A lysine in a loop of the LytTr DNA-binding domain protein from Acetatifactor stands out at this binding site, next to two acidic residues and a set of strands rich in tyrosine. The binder is a helical miniprotein of 92 residues. Every structure and binding outcome here comes from computer prediction, not measurement.

Target sequence: MKITLQKVDGEEEEVIIRYREMTWEISDVVRLLSGGGRRLSGVKEDGEARYYFTPEEVYYFESVDGRIYAYLEKAVYRIRESLEDISEQYAELGIVRCSRTMAVNLYQVEWLKSQPGGRILASLRNGENIVISRRYAGELRRQLRRGGGV

Starting binder: NEEKIEEIAEEFVKKMKEYTGGAIERRVIRRIRAAFLSKFSSSEKAKFFLENISKKDFIKLYEKYKGSDNSSEALKFIKELVKLVKEKNKKQ

The two are predicted to dock like this:
């Protein structure tokens, strides 16, 4: 397999995969590069089973009584990562802090609406509404203007 | 397995609406549903819980927690309701 690296100046970075047949090896590389190869894991309160899911499947993360929960369409898991870990690791997937207790997946936001006090109301694709606090609203607006958001 | 638990969660949502005569707000339903989904890893345990909830105990705990749009209160509500169901049915 030939690997070519090209330094760019001011241009958007890209990866081009040229292949003859889609193999599981090529598929694994595509998942890694798209962030879809990263997996989170969590538990439920009444069991020891560990469930694996992707960050893309999550609508938002919430800190509740010192524990971090990931909210999916049909499941809710308690995870071991902090909100800081999640926002740092998955910023490229559009996961951003939106309050002291929450991180939201911007790709799951259906619409945004300004609120009093510099807050933002976000409506998610699952029909949930969350409030983005004033402290985090400025950074969110910057990310949306840079074309990294919804 | 997770699909079965989600189906039982939807049945629980219907029961919540019935018990409150439809007065329960959509946001509160979503909080309590999320707490349910975070609680149960076994469909058998979830079904047992669903089949053994009394309206009286549901309403008493629901009024205590006010049905606020608050994840901590929803988790406490589910935890206490499950405990009551287990205590009344010690033959598990």
């Amino acid at each position: 397999m030939k690997i070519t690296l090209q330094k760019v100046d001011g241009e958007e970075e890209e990866v081009i995969i040229r292949y003859r047949e889609m193999t599981w090896e090529i598929s694994d590389v595509v998942r890694l590069l798209s962030g879809g190869g990263r997996r989170l894991s969590g538990v439920k309160e009444d069991g020891e089973a560990r469930y694996y899911f992707t960050p893309e499947e999550v609508y938002y993360f919430e800190s509740v009584d010192g524990r971090i929960y990931a909210y999916l369409e049909k499941a809710v898991y308690r995870i071991r990562e902090s909100l800081e870990d999640i926002s740092e690791q998955y910023a490229e997937l559009g996961i951003v802090r939106c309050s002291r207790t929450m991180a939201v997946n911007l790709y799951q936001v259906e619409w945004l609406k300004s609120q009093p006090g510099g807050r933002i109301l976000a409506s998610l694709r699952n029909g949930e509404n969350i409030v983005i606090s004033r402290r985090y609203a400025g950074e969110l607006r910057r990310q949306l203007r840079r074309g990294g958001g919804v | 397995n997770e699909e079965k638990i989600e189906e039982i969660a939807e049945e629980f949502v219907k029961k919540m609406k019935e018990y409150t005569g439809g007065a329960i707000e959509r946001r509160v339903i979503r909080r309590i549903r999320a707490a349910f989904l975070s609680k149960f890893s076994s469909s058998e345990k979830a079904k047992f819980f669903l089949e053994n909830i009394s309206k009286k105990d549901f309403i008493k705990l629901y009024e205590k927690y006010k049905g606020s749009d608050n994840s901590s209160e929803a988790l406490k509500f589910i935890k206490e309701l499950v405990k009551l169901v287990k205590e009344k049915n010690k033959k598990q």

That lysine is target K44. The binder's second helix and the loop after it run alongside K44, E45 and D46, and the same helix reaches target Y71, V76 and E128. The first helix lies near target Y51 and K74, and the fifth near V64 and Y69. All edits are to the binder, and each trial is compared with the working design, the best so far.

## Trial 1

Q: Binder A34, in helix 2, rests against target Y71, and binder K45, in helix 3, only grazes target D46. What does A34Y+K45R do?

A: Predicted affinity increases, and both edits enter the working design. Y34 lies against target Y71 and V76 and hydrogen-bonds to N126 and E128. R45 forms a salt bridge with target D46 and bonds to its backbone. These gains apparently outweigh the loss of binder R30's bond to target N126 and binder R31's links to Y60 and E62. Either edit could be responsible.

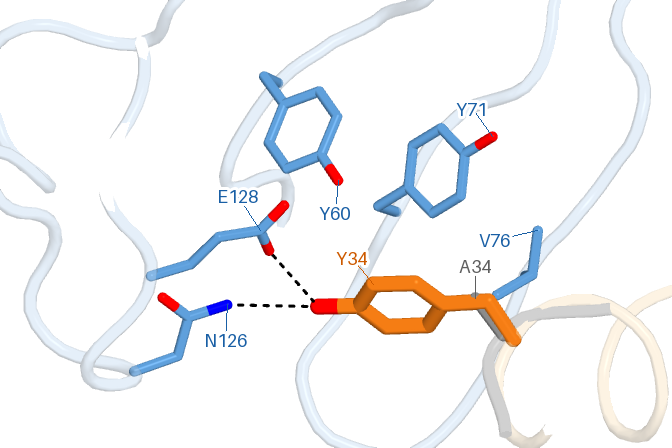
A34Y with target Y71, V76, N126 and E128, showing the old side chain in gray, the new one in orange and target residues in blue. Dashes in these pictures mark polar contacts in a single prediction; some don't hold up in repeat predictions, and the text doesn't count them.

## Trial 2

Q: Binder R30, in helix 2, leans on target E128, while Y34 bonds to target N126 and E128. How does R30Q+Y34F fare?

A: It scores far below the working design, with no reliable placement on the target. The pair removes a positive charge and a hydroxyl beside an acidic residue, which may matter together. The hydroxyl alone is an incomplete explanation, since the starting binder docks with alanine there.

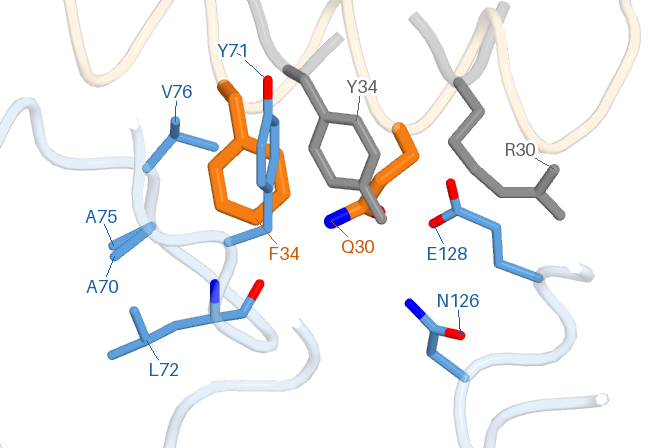
R30Q+Y34F with target Y71, V76, N126 and E128.

## Trial 3

Q: Binder F40, in the loop after helix 2, bonds to target K44 through its backbone, and R45 pairs with target D46. What follows from F40W+R45E?

A: The predicted effect is strongly negative, and the binding position becomes uncertain. Glutamate would put like charges together at target D46, while the larger tryptophan may distort the binder's loop.

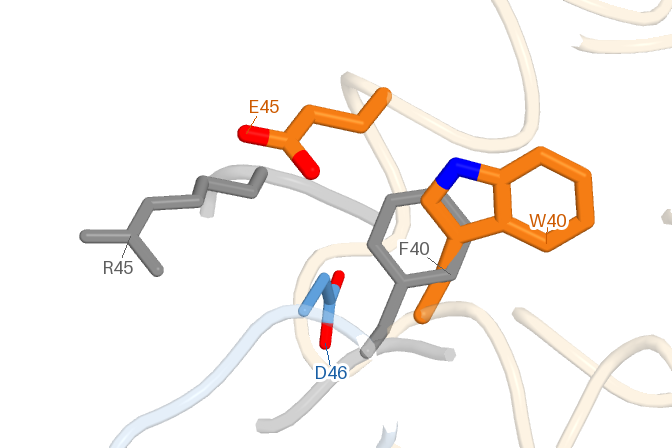
F40W+R45E with target D46.

## Trial 4

Q: Binder Y34 covers target Y71 and V76, and binder L75, in helix 5, sits against target V64 and Y69. What is expected of Y34D+L75E?

A: The pair is predicted to be highly deleterious, leaving no dependable complex. Both edits bring carboxylates to largely nonpolar patches, where shedding water is costly. The aspartate might also repel target E128.

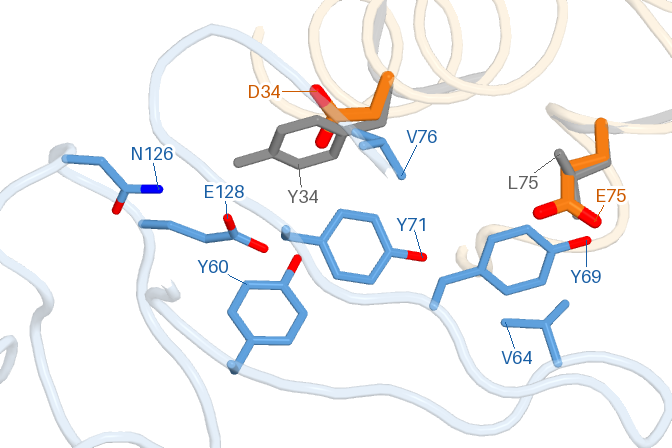
Y34D+L75E with target V64, Y69, Y71, V76 and E128.

## Trial 5

Q: Binder E2, in helix 1, makes a salt bridge with target K44 and touches Y51 and Y77. Binder F40's backbone also bonds to K44. How does E2R+F40L compare?

A: Predicted affinity decreases sharply, and no clear docking emerges. Arginine would face target K44 with a like charge. Leucine keeps the backbone atoms of F40, so any harm it does is probably indirect, through the loop's shape.

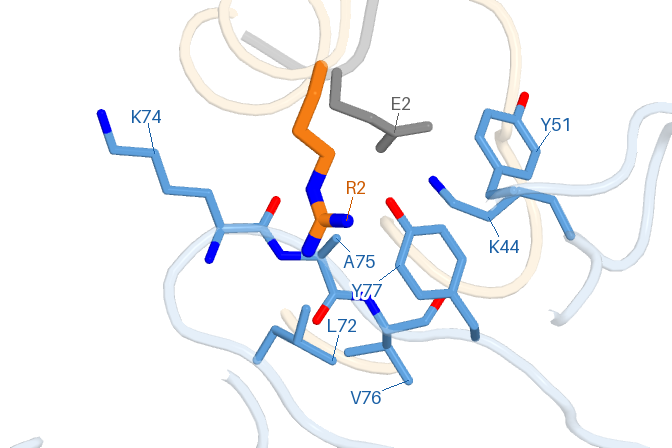
E2R with target K44, Y51 and Y77.

## Trial 6

Q: Binder E2 and F40 both meet target K44, by side chain and backbone respectively. What happens with E2W+F40R?

A: The variant scores well below the working design and lacks a trustworthy bound structure. Tryptophan offers the lysine no good hydrogen-bond acceptor, and arginine replaces a hydrophobic ring with a charge that may unsettle the loop.

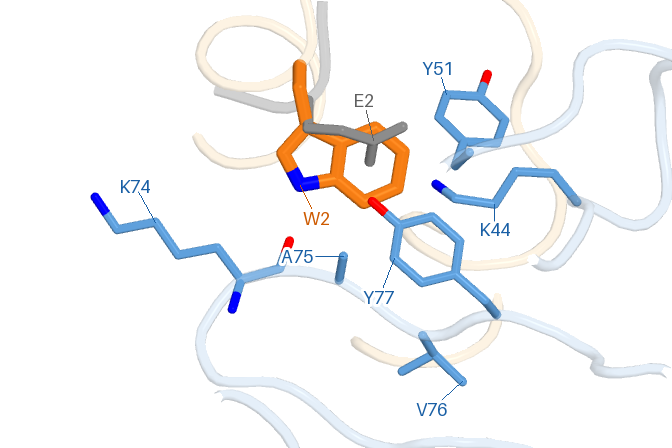
E2W with target K44, Y51 and Y77.

## Trial 7

Q: Binder K39, ending helix 2, touches target D46 and bonds to it backbone to backbone. Binder S72, in helix 5, hydrogen-bonds to target D65. What does K39I+S72G bring?

A: A large decrease in predicted affinity. I39 keeps the backbone bond and touches target E45, while G72's backbone bonds to target E62. Binder K76 and K79 gain contacts, but binder E2, E6 and S38 part from target Y51, K74 and Y69 respectively. The binder seems to shift, perhaps because isoleucine removes a charge near an acidic loop or because glycine loosens helix 5.

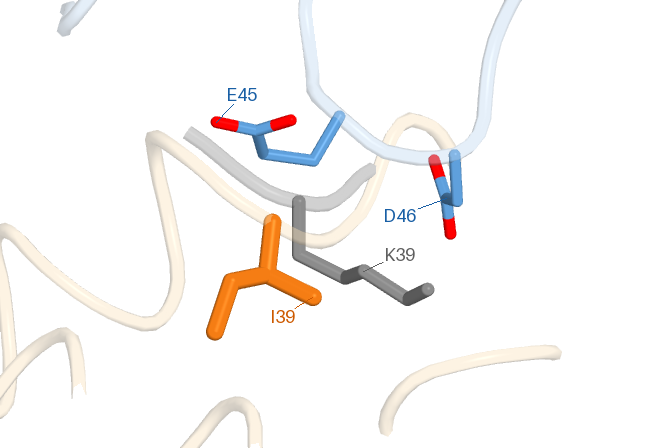
K39I with target E45 and D46.

## Trial 8

Q: In helix 2, binder Y34 and L37 both touch target V76, and L37's backbone bonds to target K44. How does Y34W+L37Y score?

A: Far below the working design, with no convincing bound arrangement. Enlarging two side chains a helical turn apart plausibly crowds the surface around target V76, and tryptophan cannot reproduce the bonding of the tyrosine hydroxyl.

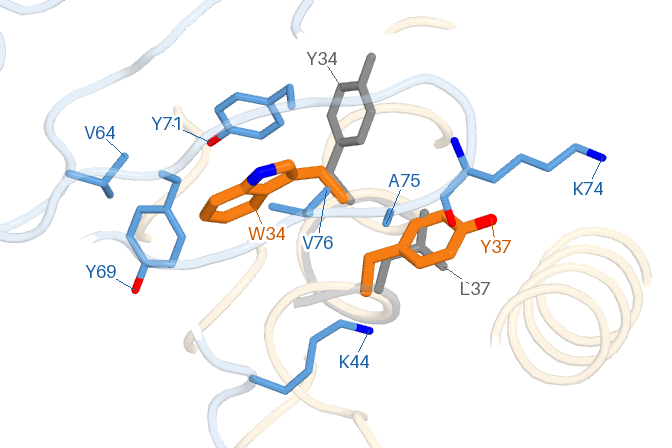
Y34W+L37Y with target K44, Y71 and V76.

## Trial 9

Q: Binder E2 meets target K44, Y51 and Y77, and binder R30 lies against target E128. What is the effect of E2D+R30H?

A: The predicted effect is negative and large. D2 retains the salt bridge and hydrogen-bonds to target Y77, but no longer reaches Y51. H30 makes no lasting contact, and binder L75 leaves target V64. Both replacements are shorter, so lost reach may explain the result. Keeping the salt bridge is not enough.

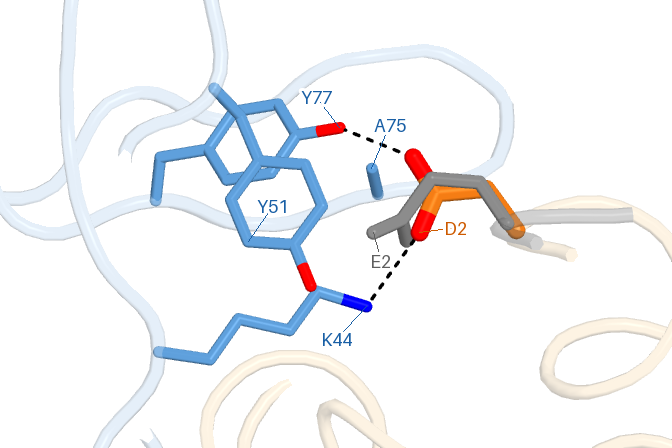
E2D with target K44, Y51 and Y77.

## Trial 10

Q: In helix 1, binder E2 pairs with target K44, and E6 rests on target K74. Where does E2L+E6W land?

A: It is predicted to be severely deleterious, and its placement is unresolved. Two acids near target lysines become hydrophobic. Position 2 loses its ability to bond to the lysine, and tryptophan may be too bulky at position 6.

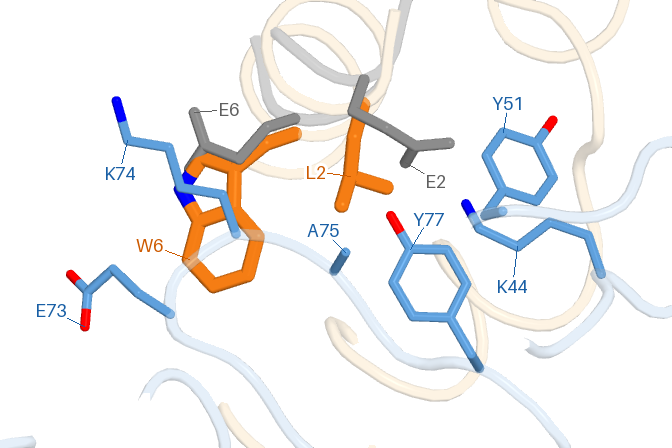
E2L+E6W with target K44, Y51, K74 and Y77.

## Trial 11

Q: Binder E2 bridges to target K44, and binder S72 bonds to target D65. What comes of E2F+S72K?

A: Predicted affinity decreases steeply. F2 touches only target Y51. K72 contacts target V64 and forms a salt bridge with D65, and binder R31 gains one with target E128. However, binder L37 loses target K44 and V76, and binder S38 loses target Y69. The new charge pairs apparently cannot make up for the displaced center of the interface.

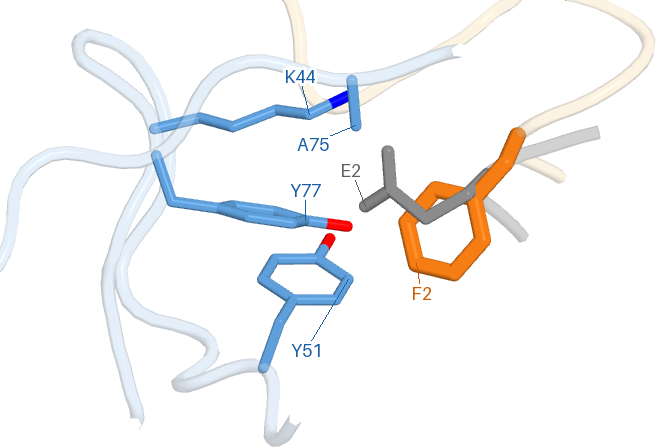
E2F with target K44, Y51 and Y77.

## Trial 12

Q: Binder E6 touches target K74. Binder S41, in the loop, sits against target K44 and bonds to D46 through both side chain and backbone. How does E6K+S41H perform?

A: The predicted effect is heavily negative, and no docking can be trusted. Lysine may repel target K74, while histidine may not fit where serine tucks against the target's loop.

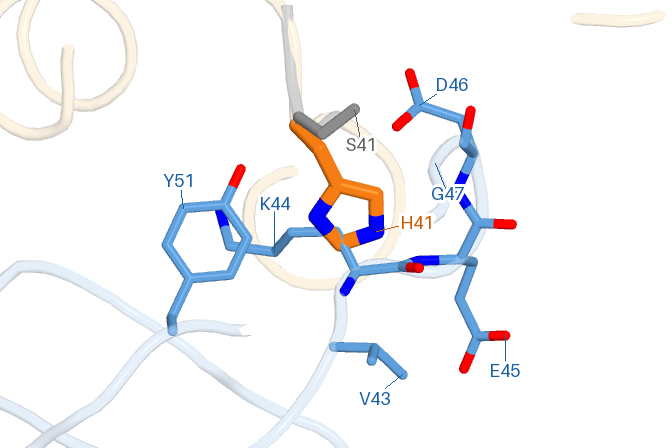
S41H with target K44, E45 and D46.

## Trial 13

Q: Binder E2 contacts target K44, Y51 and Y77, while binder K39 touches target D46 and bonds to its backbone. What does E2Q+K39R do?

A: It scores above the working design, and both edits are carried forward. Q2 hydrogen-bonds to target K44 and the backbone of K74, and touches A75. R39 lies against target E45 and makes backbone bonds to E45 and D46. Binder R31 gains links to target Y60 and E128, and binder Y34 settles against E128. Glutamine has glutamate's length but can donate as well as accept hydrogen bonds, and arginine keeps a positive charge by the acidic loop. Either may account for the gain.

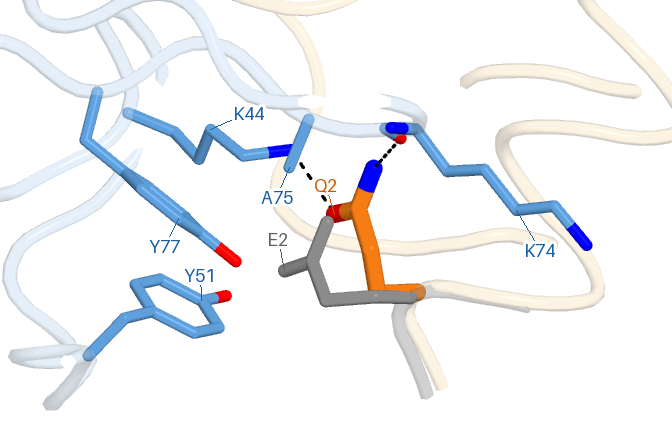
E2Q with target K44, K74 and A75.

## Trial 14

Q: Binder E6 rests on target K74, and binder S71, in helix 5, bonds to target E62 and touches V64. What is the result of E6V+S71P?

A: The pair is predicted to be neutral, so the working design stays. V6 still touches target K74, and P71 lies against E62 and V64 without the hydrogen bond. Binder Q2 loses target A75, and binder R31 loses its links to Y60 and E128. Modest nonpolar contact may suffice at both edited positions, though opposing effects could cancel.

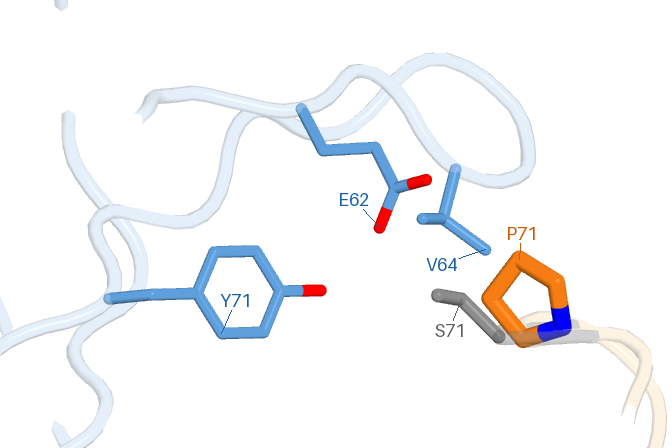
S71P with target E62 and V64.

## Trial 15

Q: Binder Y34 touches target Y71 and V76 and bonds to N126 and E128, while binder R39 follows the backbone of target E45 and D46. How does Y34M+R39K fare?

A: Predicted affinity decreases greatly. M34 keeps the nonpolar contacts but loses the hydrogen bonds, and K39 engages only target D46. Lysine served in an earlier working design, which casts suspicion on methionine, although this trial does not separate them.

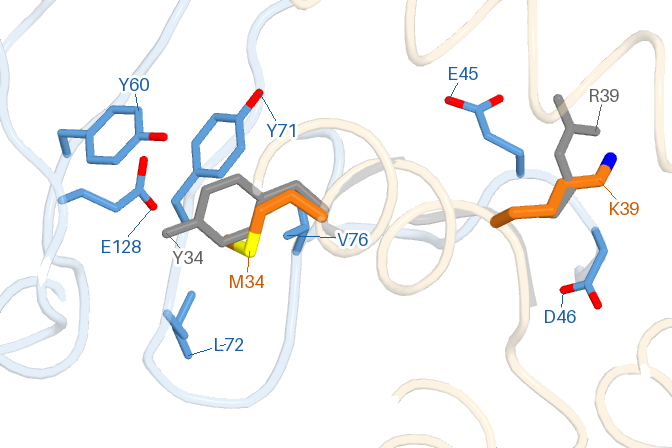
Y34M+R39K with target E45, D46, Y71, V76 and E128.

## Trial 16

Q: Binder F40's backbone bonds to target K44, and binder L75 nestles against target V64 and Y69. What is expected of F40R+L75I?

A: It scores far below the working design, without a credible bound position. Every variant replacing F40 has done badly, suggesting that its ring supports the loop in a way the target contacts do not reveal. Isoleucine's branching near the backbone could also disturb helix 5.

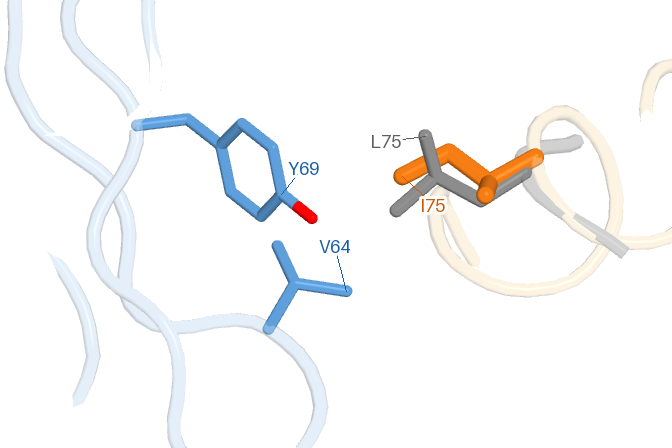
L75I with target V64 and Y69.

## What the target wants

The best design comes from trial 13. It carries E2Q+A34Y+K39R+K45R, scores above the starting binder and has a confidently predicted interface.

Final binder: NQEKIEEIAEEFVKKMKEYTGGAIERRVIRRIRYAFLSRFSSSERAKFFLENISKKDFIKLYEKYKGSDNSSEALKFIKELVKLVKEKNKKQ

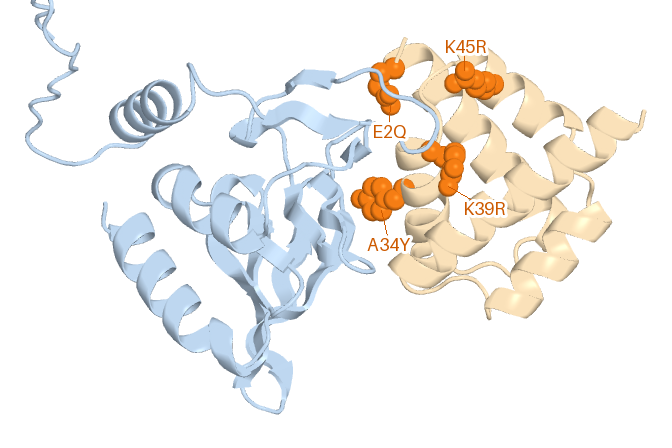
The final complex, with the target in pale blue, the binder in pale orange and side chains that differ from the start as orange spheres.

Because edits came in pairs, preferences at single positions remain inferences. The predictions favor a binder whose residues 37 to 41 hydrogen-bond, mostly through backbone, to target K44, E45 and D46. They favor keeping L37, F40 and the small S38 and S41 there, with positive side chains at 39 and 45, arginine in the best design.

Binder position 34 does best with tyrosine, whose ring meets target Y71 and V76 while its hydroxyl reaches N126 and E128. Nearby, binder R30 and R31 suit the acidic surface. Position 2 favors glutamine or glutamate facing target K44. In helix 5, the predictions favor leucine at 75 against target V64 and Y69, and serine at 72 beside target D65. Binder positions 6 and 71 appear more tolerant, accepting valine and proline together.

The predictions disfavor acids facing target D46 or the nonpolar patches, positive charges facing target K44 or K74, hydrophobic residues at binder position 2, and extra bulk along the binder's central helix and loop.